Mutating a nanobody against processive diacylglycerol beta-glucosyltransferase

The target is processive diacylglycerol beta-glucosyltransferase from Micropruina sp.

Target sequence: MPELMAAADVLITKAGPGTISEGFISGLPIILYSRLPGQEEGNVLYVIGEGAGTWAPEPAMVVSVIQNWLKHPDRLSETTAASRSVARPLAARQIAQHLMKVVRGE

Starting nanobody (numbered sequentially, not by an antibody scheme): QVQLVESGGGLVQPGRSLRLSCAASGYTVSSSTSAWYRQAPGKQRELVASIYKDGGTTYADSVKGRFTISRDNGKNTVYLQMNSLKPEDTAVYYCNVLNGYYWGQGTQVTVSS

Here is the predicted structure of the unmutated complex.
Amino acid sequence: MPELMAAADVLITKAGPGTISEGFISGLPIILYSRLPGQEEGNVLYVIGEGAGTWAPEPAMVVSVIQNWLKHPDRLSETTAASRSVARPLAARQIAQHLMKVVRGE
Amino acid sequence: QVQLVESGGGLVQPGRSLRLSCAASGYTVSSSTSAWYRQAPGKQRELVASIYKDGGTTYADSVKGRFTISRDNGKNTVYLQMNSLKPEDTAVYYCNVLNGYYWGQGTQVTVSS
Repeated sequence: MPELMAAADVLITKAGPGTISEGFISGLPIILYSRLPGQEEGNVLYVIGEGAGTWAPEPAMVVSVIQNWLKHPDRLSETTAASRSVARPLAARQIAQHLMKVVRGE
Repeated sequence: QVQLVESGGGLVQPGRSLRLSCAASGYTVSSSTSAWYRQAPGKQRELVASIYKDGGTTYADSVKGRFTISRDNGKNTVYLQMNSLKPEDTAVYYCNVLNGYYWGQGTQVTVSS
């Protein structure tokens, strides 16, 4: 596992689709510090656009995000809730859609 | 193509006010969290203020009560109103949008004396 530098309640990760999916499944707010240009920008924009995380490519920015969440736990809770909300309907919908394709023989 | 242009910095005396502007193009600032950071010489970049999608705001303790972050959705611009400026507010001020993803070039604020 690269190297989840996670506190117990926050996922700090590269913008890999696998680790992001694990963050959503775990209902964690996500700090993204790196991405592969061209390949992973959409992953970053998706996490951030859903309100489930923050882009922080420098260590000082990661620290600032964490400090802000410690001082404003309502904003951490909001980010956590956004992460959980993405995981539930997306996972269920994708599973249902996949099963329907199998049933239909598509 | 997203571009952020900060303006409004300058040299001012202690106790005075400045308003910083961060005009965005290629991105709608009201669709995410925007923020102002600052970096003084020899120090790490620190978060100063944030404005969230819902319009809520948060502030660093060192600026609370003196600084106000706001945005004008019609002008697609984020502002930082800085009142009662102190020498320790001297720094390059940077805006960002989309939760830290897009950054401006910075504007210098110097509070002299």

All structures and binding effects here are computer predictions, not measurements.

Following S32N, the target is predicted to be bound better than by the starting nanobody, our initial baseline. S32 sits in CDR1 and has no lasting contact with the target, while the longer asparagine hydrogen bonds to the backbone of target I48. Nearby, binder N99 gains a hydrogen bond to target T54, although N99 and binder Y101 stop packing against I48. The added polar contacts seem to outweigh the lost packing, and S32N joins the baseline.

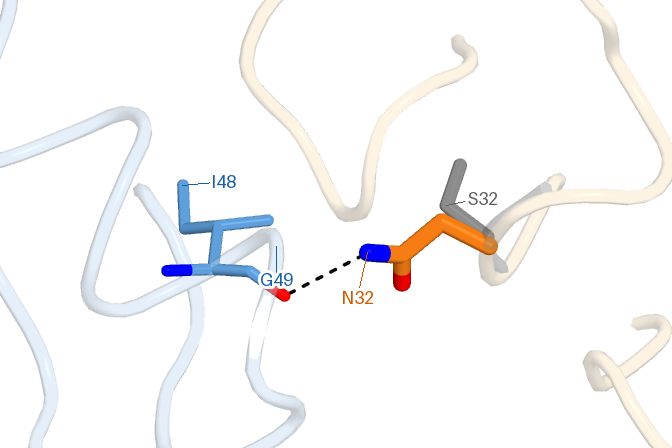
S32N beside target I48 and G49, with the old side chain in gray, the new one in orange and target residues in blue. Only one of the repeated predictions is pictured each time, with dashes for its possible hydrogen bonds; the discussion ignores those that don't recur across predictions.

What is modeled next is Y101W, and it appears to enhance binding. This CDR3 tyrosine hydrogen bonds to target R35 and E41 and lies against E41, V44, L45 and W55. Tryptophan gives up the hydrogen bonds but keeps the packing and extends it to target I48. The backbone of binder L47 also picks up a hydrogen bond to target S64. Covering this largely hydrophobic patch with a bigger ring is probably worth more than the hydroxyl. The baseline is now S32N+Y101W.

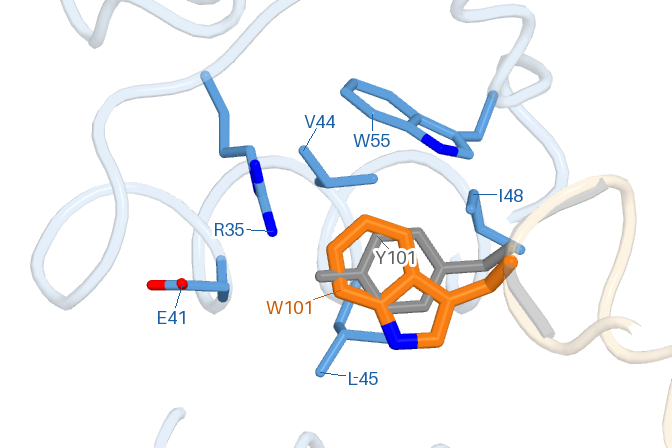
Y101W among target R35, E41, V44, L45, I48 and W55.

Under Y27F, predicted affinity goes down. Y27 in CDR1 rests against G105, near the end of the target chain, whereas phenylalanine finds no stable partner. The bond from binder L47 to target S64 disappears too. Only a hydroxyl has been removed, so it may help position the ring, though it shows no hydrogen bond to the target. Y27 stays.

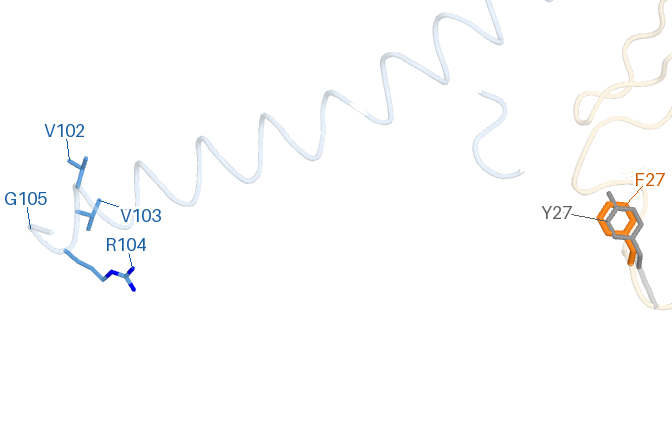
Y27F with target V102, V103, R104 and G105.

Incorporating D54S is expected to reduce affinity sharply. D54 in CDR2 forms a salt bridge with target R75 while sitting close to the like charge of target E78. Serine removes that possible repulsion, but it only grazes R75. The salt bridge apparently earns much more than the neighboring negative charge costs, and the baseline keeps its aspartate.

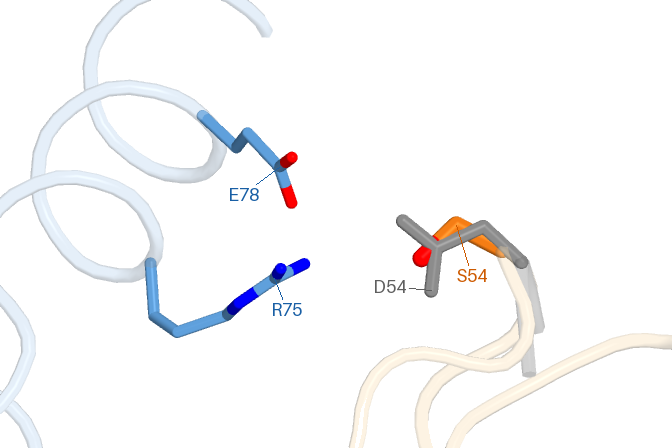
D54S next to target R75 and E78.

Here's my read on the prediction for T58I: probably a loss in affinity. This CDR2 threonine hydrogen bonds to target N68 and leans on H72. Isoleucine touches the same residues but has no hydroxyl to offer, and the bond from binder L47 to target S64 also goes. A hydrocarbon is likely a poorer partner for the amide of N68, so I'd read this as a polar site. The mutation is dropped.

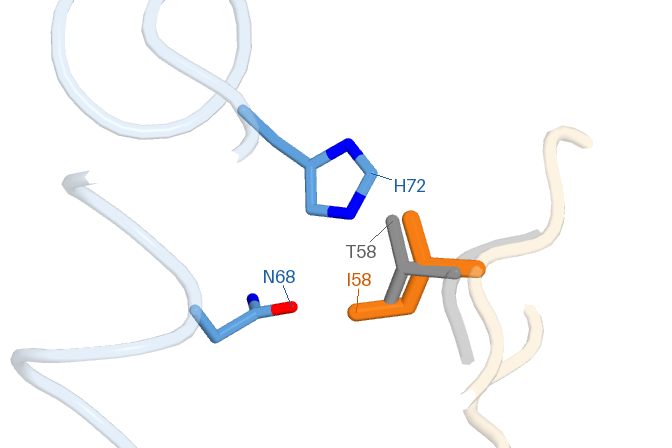
T58I alongside target N68 and H72.

The computed verdict on L98M is essentially unchanged binding. Leucine at this CDR3 position contacts target I48 and V102, and methionine keeps I48 while swapping V102 for L45. That looks like an even trade of hydrophobic contacts between side chains of similar size. The baseline retains L98.

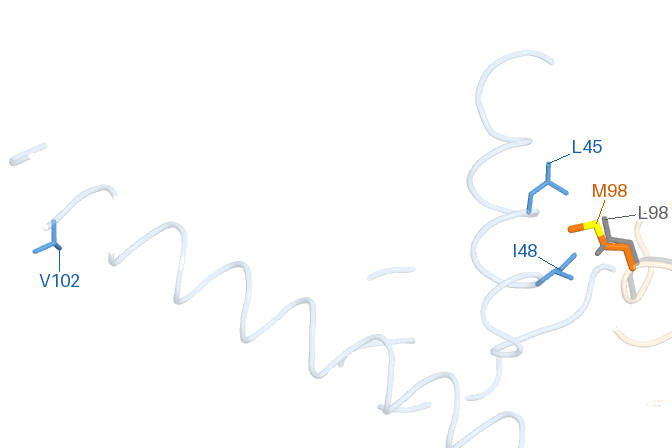
L98M with target L45, I48 and V102.

Following Y52L, the target is predicted to be bound far worse than by the baseline. Y52 in CDR2 hydrogen bonds to target N68 and lies against R75. Leucine has neither a hydroxyl nor the flat aromatic face that suits an arginine, which may explain the loss. The mutant cannot be placed reliably on the target, however, so its own contacts are unknown. Y52 is kept.

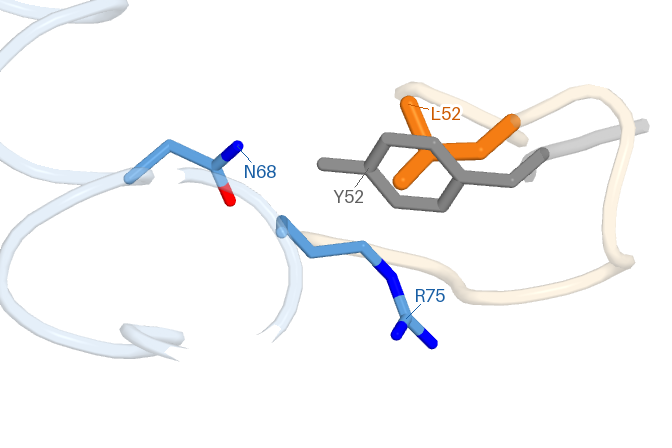
Y52L near target N68 and R75.

The mutation modeled in this case is N99L, and it appears to impair binding severely. N99 in CDR3 runs along a target strand, where it hydrogen bonds to the backbone of G53, bonds to and packs against T54, and pairs backbone to backbone with W55. Leucine is about the same size, but its side chain cannot hydrogen bond. The mutant has no trustworthy pose, so I can only infer from the baseline that the amide matters. It is not carried forward.

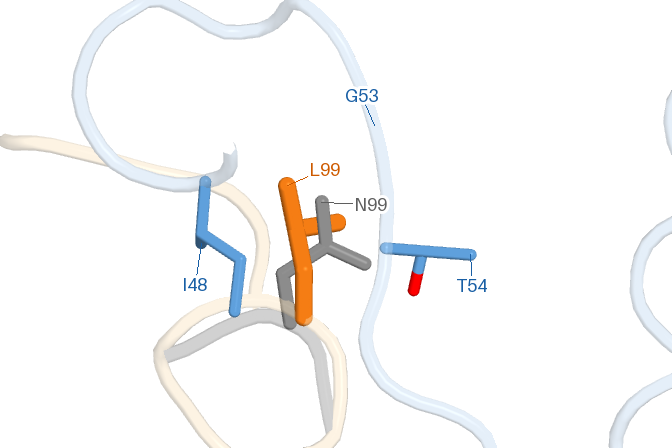
N99L with target I48, G53 and T54.

Under N99P, computed affinity falls steeply. Proline lacks the side-chain amide, has no backbone NH to donate and restricts the shape of the loop. Any of these could upset the pairing with the target strand from G53 to W55, but the mutant's placement is too uncertain to tell which. The baseline keeps N99.

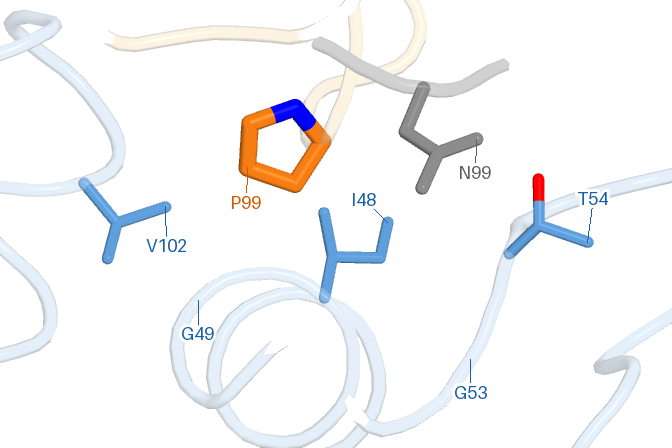
N99P laid onto the baseline's pose, with target I48, G49, G53, T54 and V102.

Incorporating T28I is not expected to alter affinity much. T28 in CDR1 makes a backbone-to-backbone hydrogen bond with target R104 and touches G105, while isoleucine holds no persistent contact. The contacts don't explain why this costs so little, though they may simply be weak ones. T28 remains.

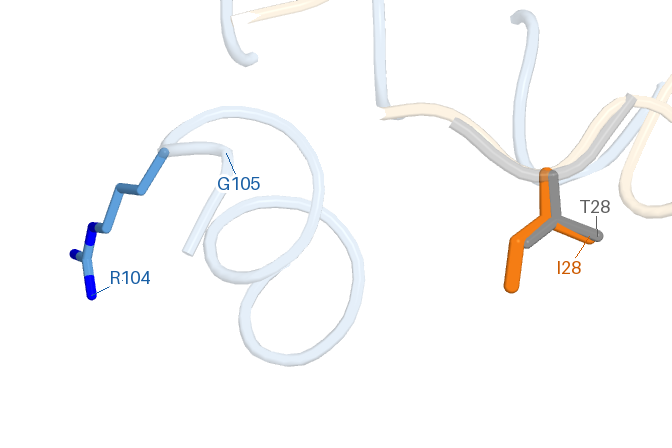
T28I beside target R104 and G105.

My read on the model of S31G is probably a large loss in affinity. S31 in CDR1 sits against target G105 and hydrogen bonds to its backbone, and glycine does neither. Binder N32 also loses its bond to target I48, and binder N99 loses its bond to target G53 and its backbone bond to T54. New packing of binder D61 on target K71 and of N99 on I48 does not compensate. Glycine may loosen CDR1 enough to disturb its neighbors, and the mutant is set aside.

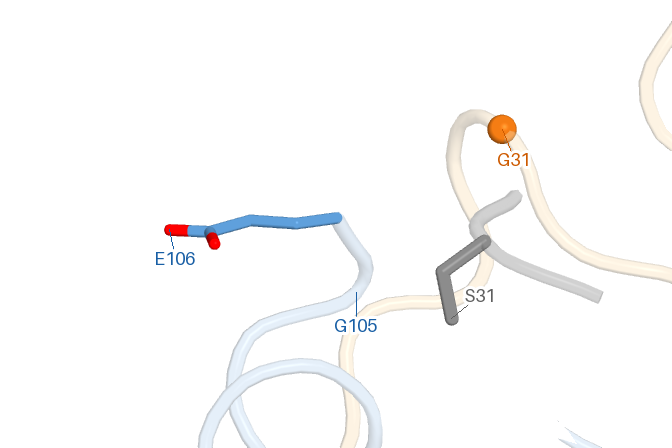
S31G with target G105 and E106.

The predicted verdict on Y27M is reduced binding. Methionine does not maintain the tyrosine's contact with target G105. Binder N32 loses its hydrogen bond to target I48, and binder N99 trades hydrogen bonds to target G53 and T54 for packing on I48. This suggests that Y27 helps seat the surrounding loops, and it stays in the baseline.

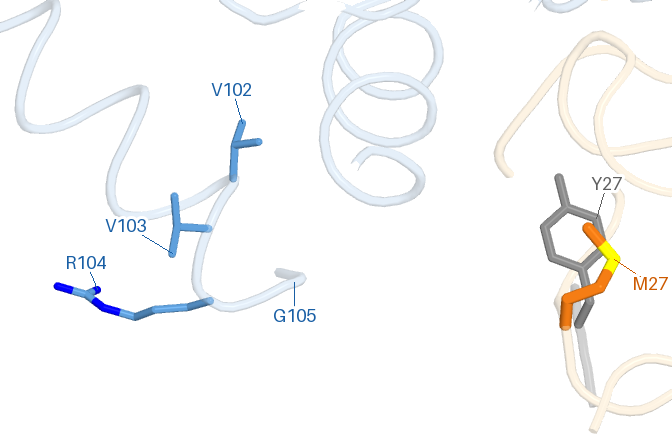
Y27M near target V102, V103, R104 and G105.

Following Y27Q, the target is expected to be bound less well than by the baseline. Glutamine also lets go of target G105. The hydrogen bonds from binder N32 to target I48 and from binder N99 to target T54 are lost, while N99 settles against I48. Aromatic, flexible hydrophobic and polar replacements all fall short here, so the position may need tyrosine's ring and hydroxyl together. The baseline is unchanged.

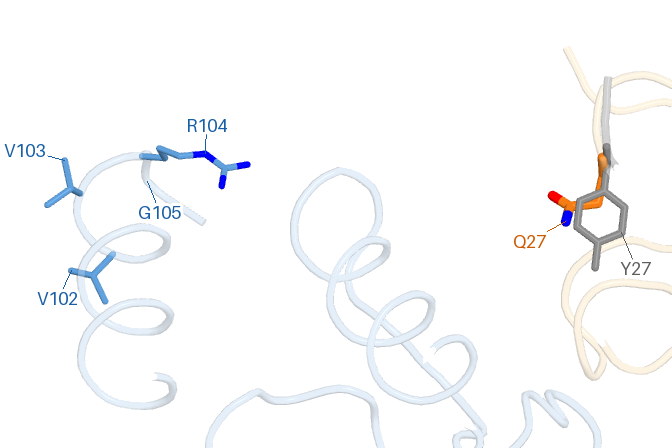
Y27Q alongside target V102, V103, R104 and G105.

What is modeled here is N99Y, and it appears to weaken binding greatly. Tyrosine preserves the backbone pairing with target W55 and packs against I48 and T54, but the hydrogen bonds to G53 and T54 are gone, as is the bond from binder N32 to target I48. Extra bulk seems a poor substitute for asparagine's polar network, even with the W55 pairing intact. N99 stays.

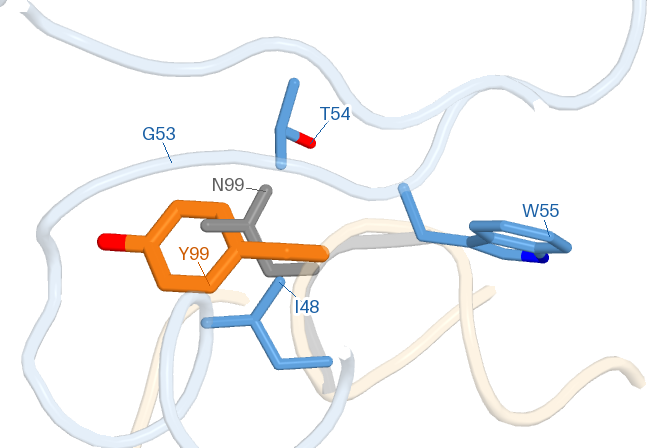
N99Y among target I48, G53, T54 and W55.

Under S31T, predicted affinity holds about steady. Threonine loses serine's hydrogen bond and packing with target G105, just as glycine does, but the bonds made by binder N32 and N99 survive. The comparison suggests that the glycine penalty comes mostly from disturbing those residues, with the G105 contact counting for little. The baseline keeps S31.

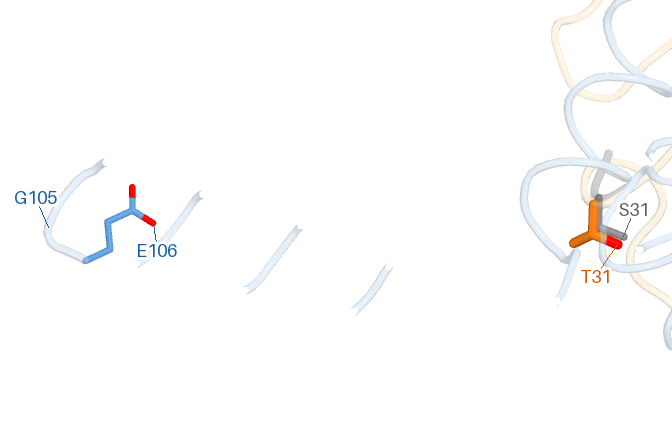
S31T next to target G105 and E106.

Incorporating W101L is predicted to cut affinity by a wide margin. Leucine still reaches target V44, L45 and W55, but it misses E41 and I48, which the tryptophan also covers. Being hydrophobic is apparently not enough at this CDR3 position. Taken with the tyrosine result, this points to the breadth of the indole ring as the useful feature, and W101 is retained.

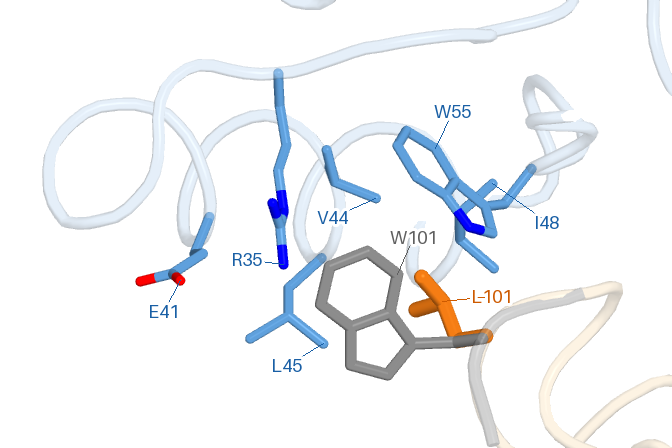
W101L with target R35, E41, V44, L45, I48 and W55.

Here's my read on the prediction for N99I: probably a large drop in affinity. Isoleucine is nonpolar and branches close to the backbone, so it cannot reproduce asparagine's side-chain hydrogen bonds to target G53 and T54. There is no dependable pose to inspect, but the missing amide is something it shares with leucine, proline and tyrosine. The mutation is not adopted.

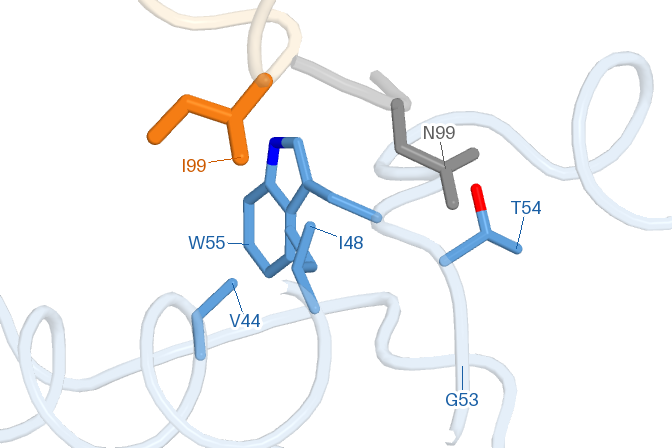
N99I laid onto the baseline's pose, with target V44, I48, G53, T54 and W55.

The best design overall is S32N+Y101W. It is predicted to bind far better than the starting nanobody, and its interface is modeled with confidence.

Final sequence: QVQLVESGGGLVQPGRSLRLSCAASGYTVSSNTSAWYRQAPGKQRELVASIYKDGGTTYADSVKGRFTISRDNGKNTVYLQMNSLKPEDTAVYYCNVLNGWYWGQGTQVTVSS

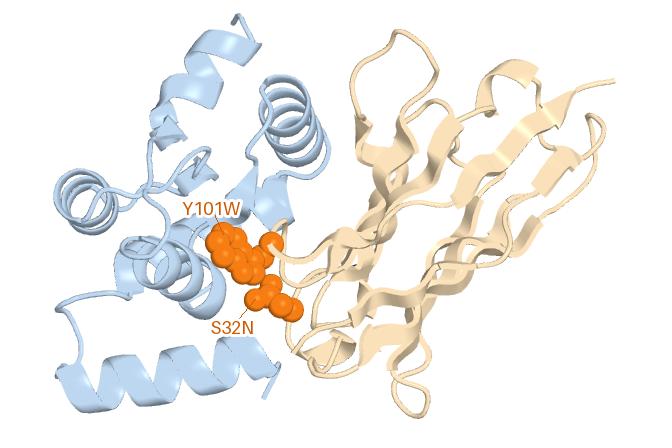
The whole final complex, with the target in pale blue, the binder in pale orange and the S32N+Y101W side chains as orange spheres.

So what does this target want? In CDR3, the predictions favor a broad aromatic at 101, with tryptophan the best of those tried, to cover target E41, V44, L45, I48 and W55. They strongly favor asparagine at 99, hydrogen bonded along the target strand from G53 to W55. Position 98 accepts either leucine or methionine against target I48.

In CDR2, they favor tyrosine at 52 and threonine at 58 as hydrogen-bonding partners for target N68, and aspartate at 54 for target R75, despite the nearby E78. In CDR1, they favor asparagine at 32 to reach the backbone of target I48, tyrosine at 27, and serine or threonine at 31, while 28 tolerates isoleucine. The framework also touches the target, with binder Y37 and W103 on target M61, Q44 on A60, L47 on S64 and N68, and D61 in a salt bridge with K71, but no mutant tests those positions.

The changes the predictions argue against are glycine at 31, a smaller side chain at 101, loss of the charge at 54, and hydrophobic replacements for the hydrogen-bonding residues at 52, 58 and 99.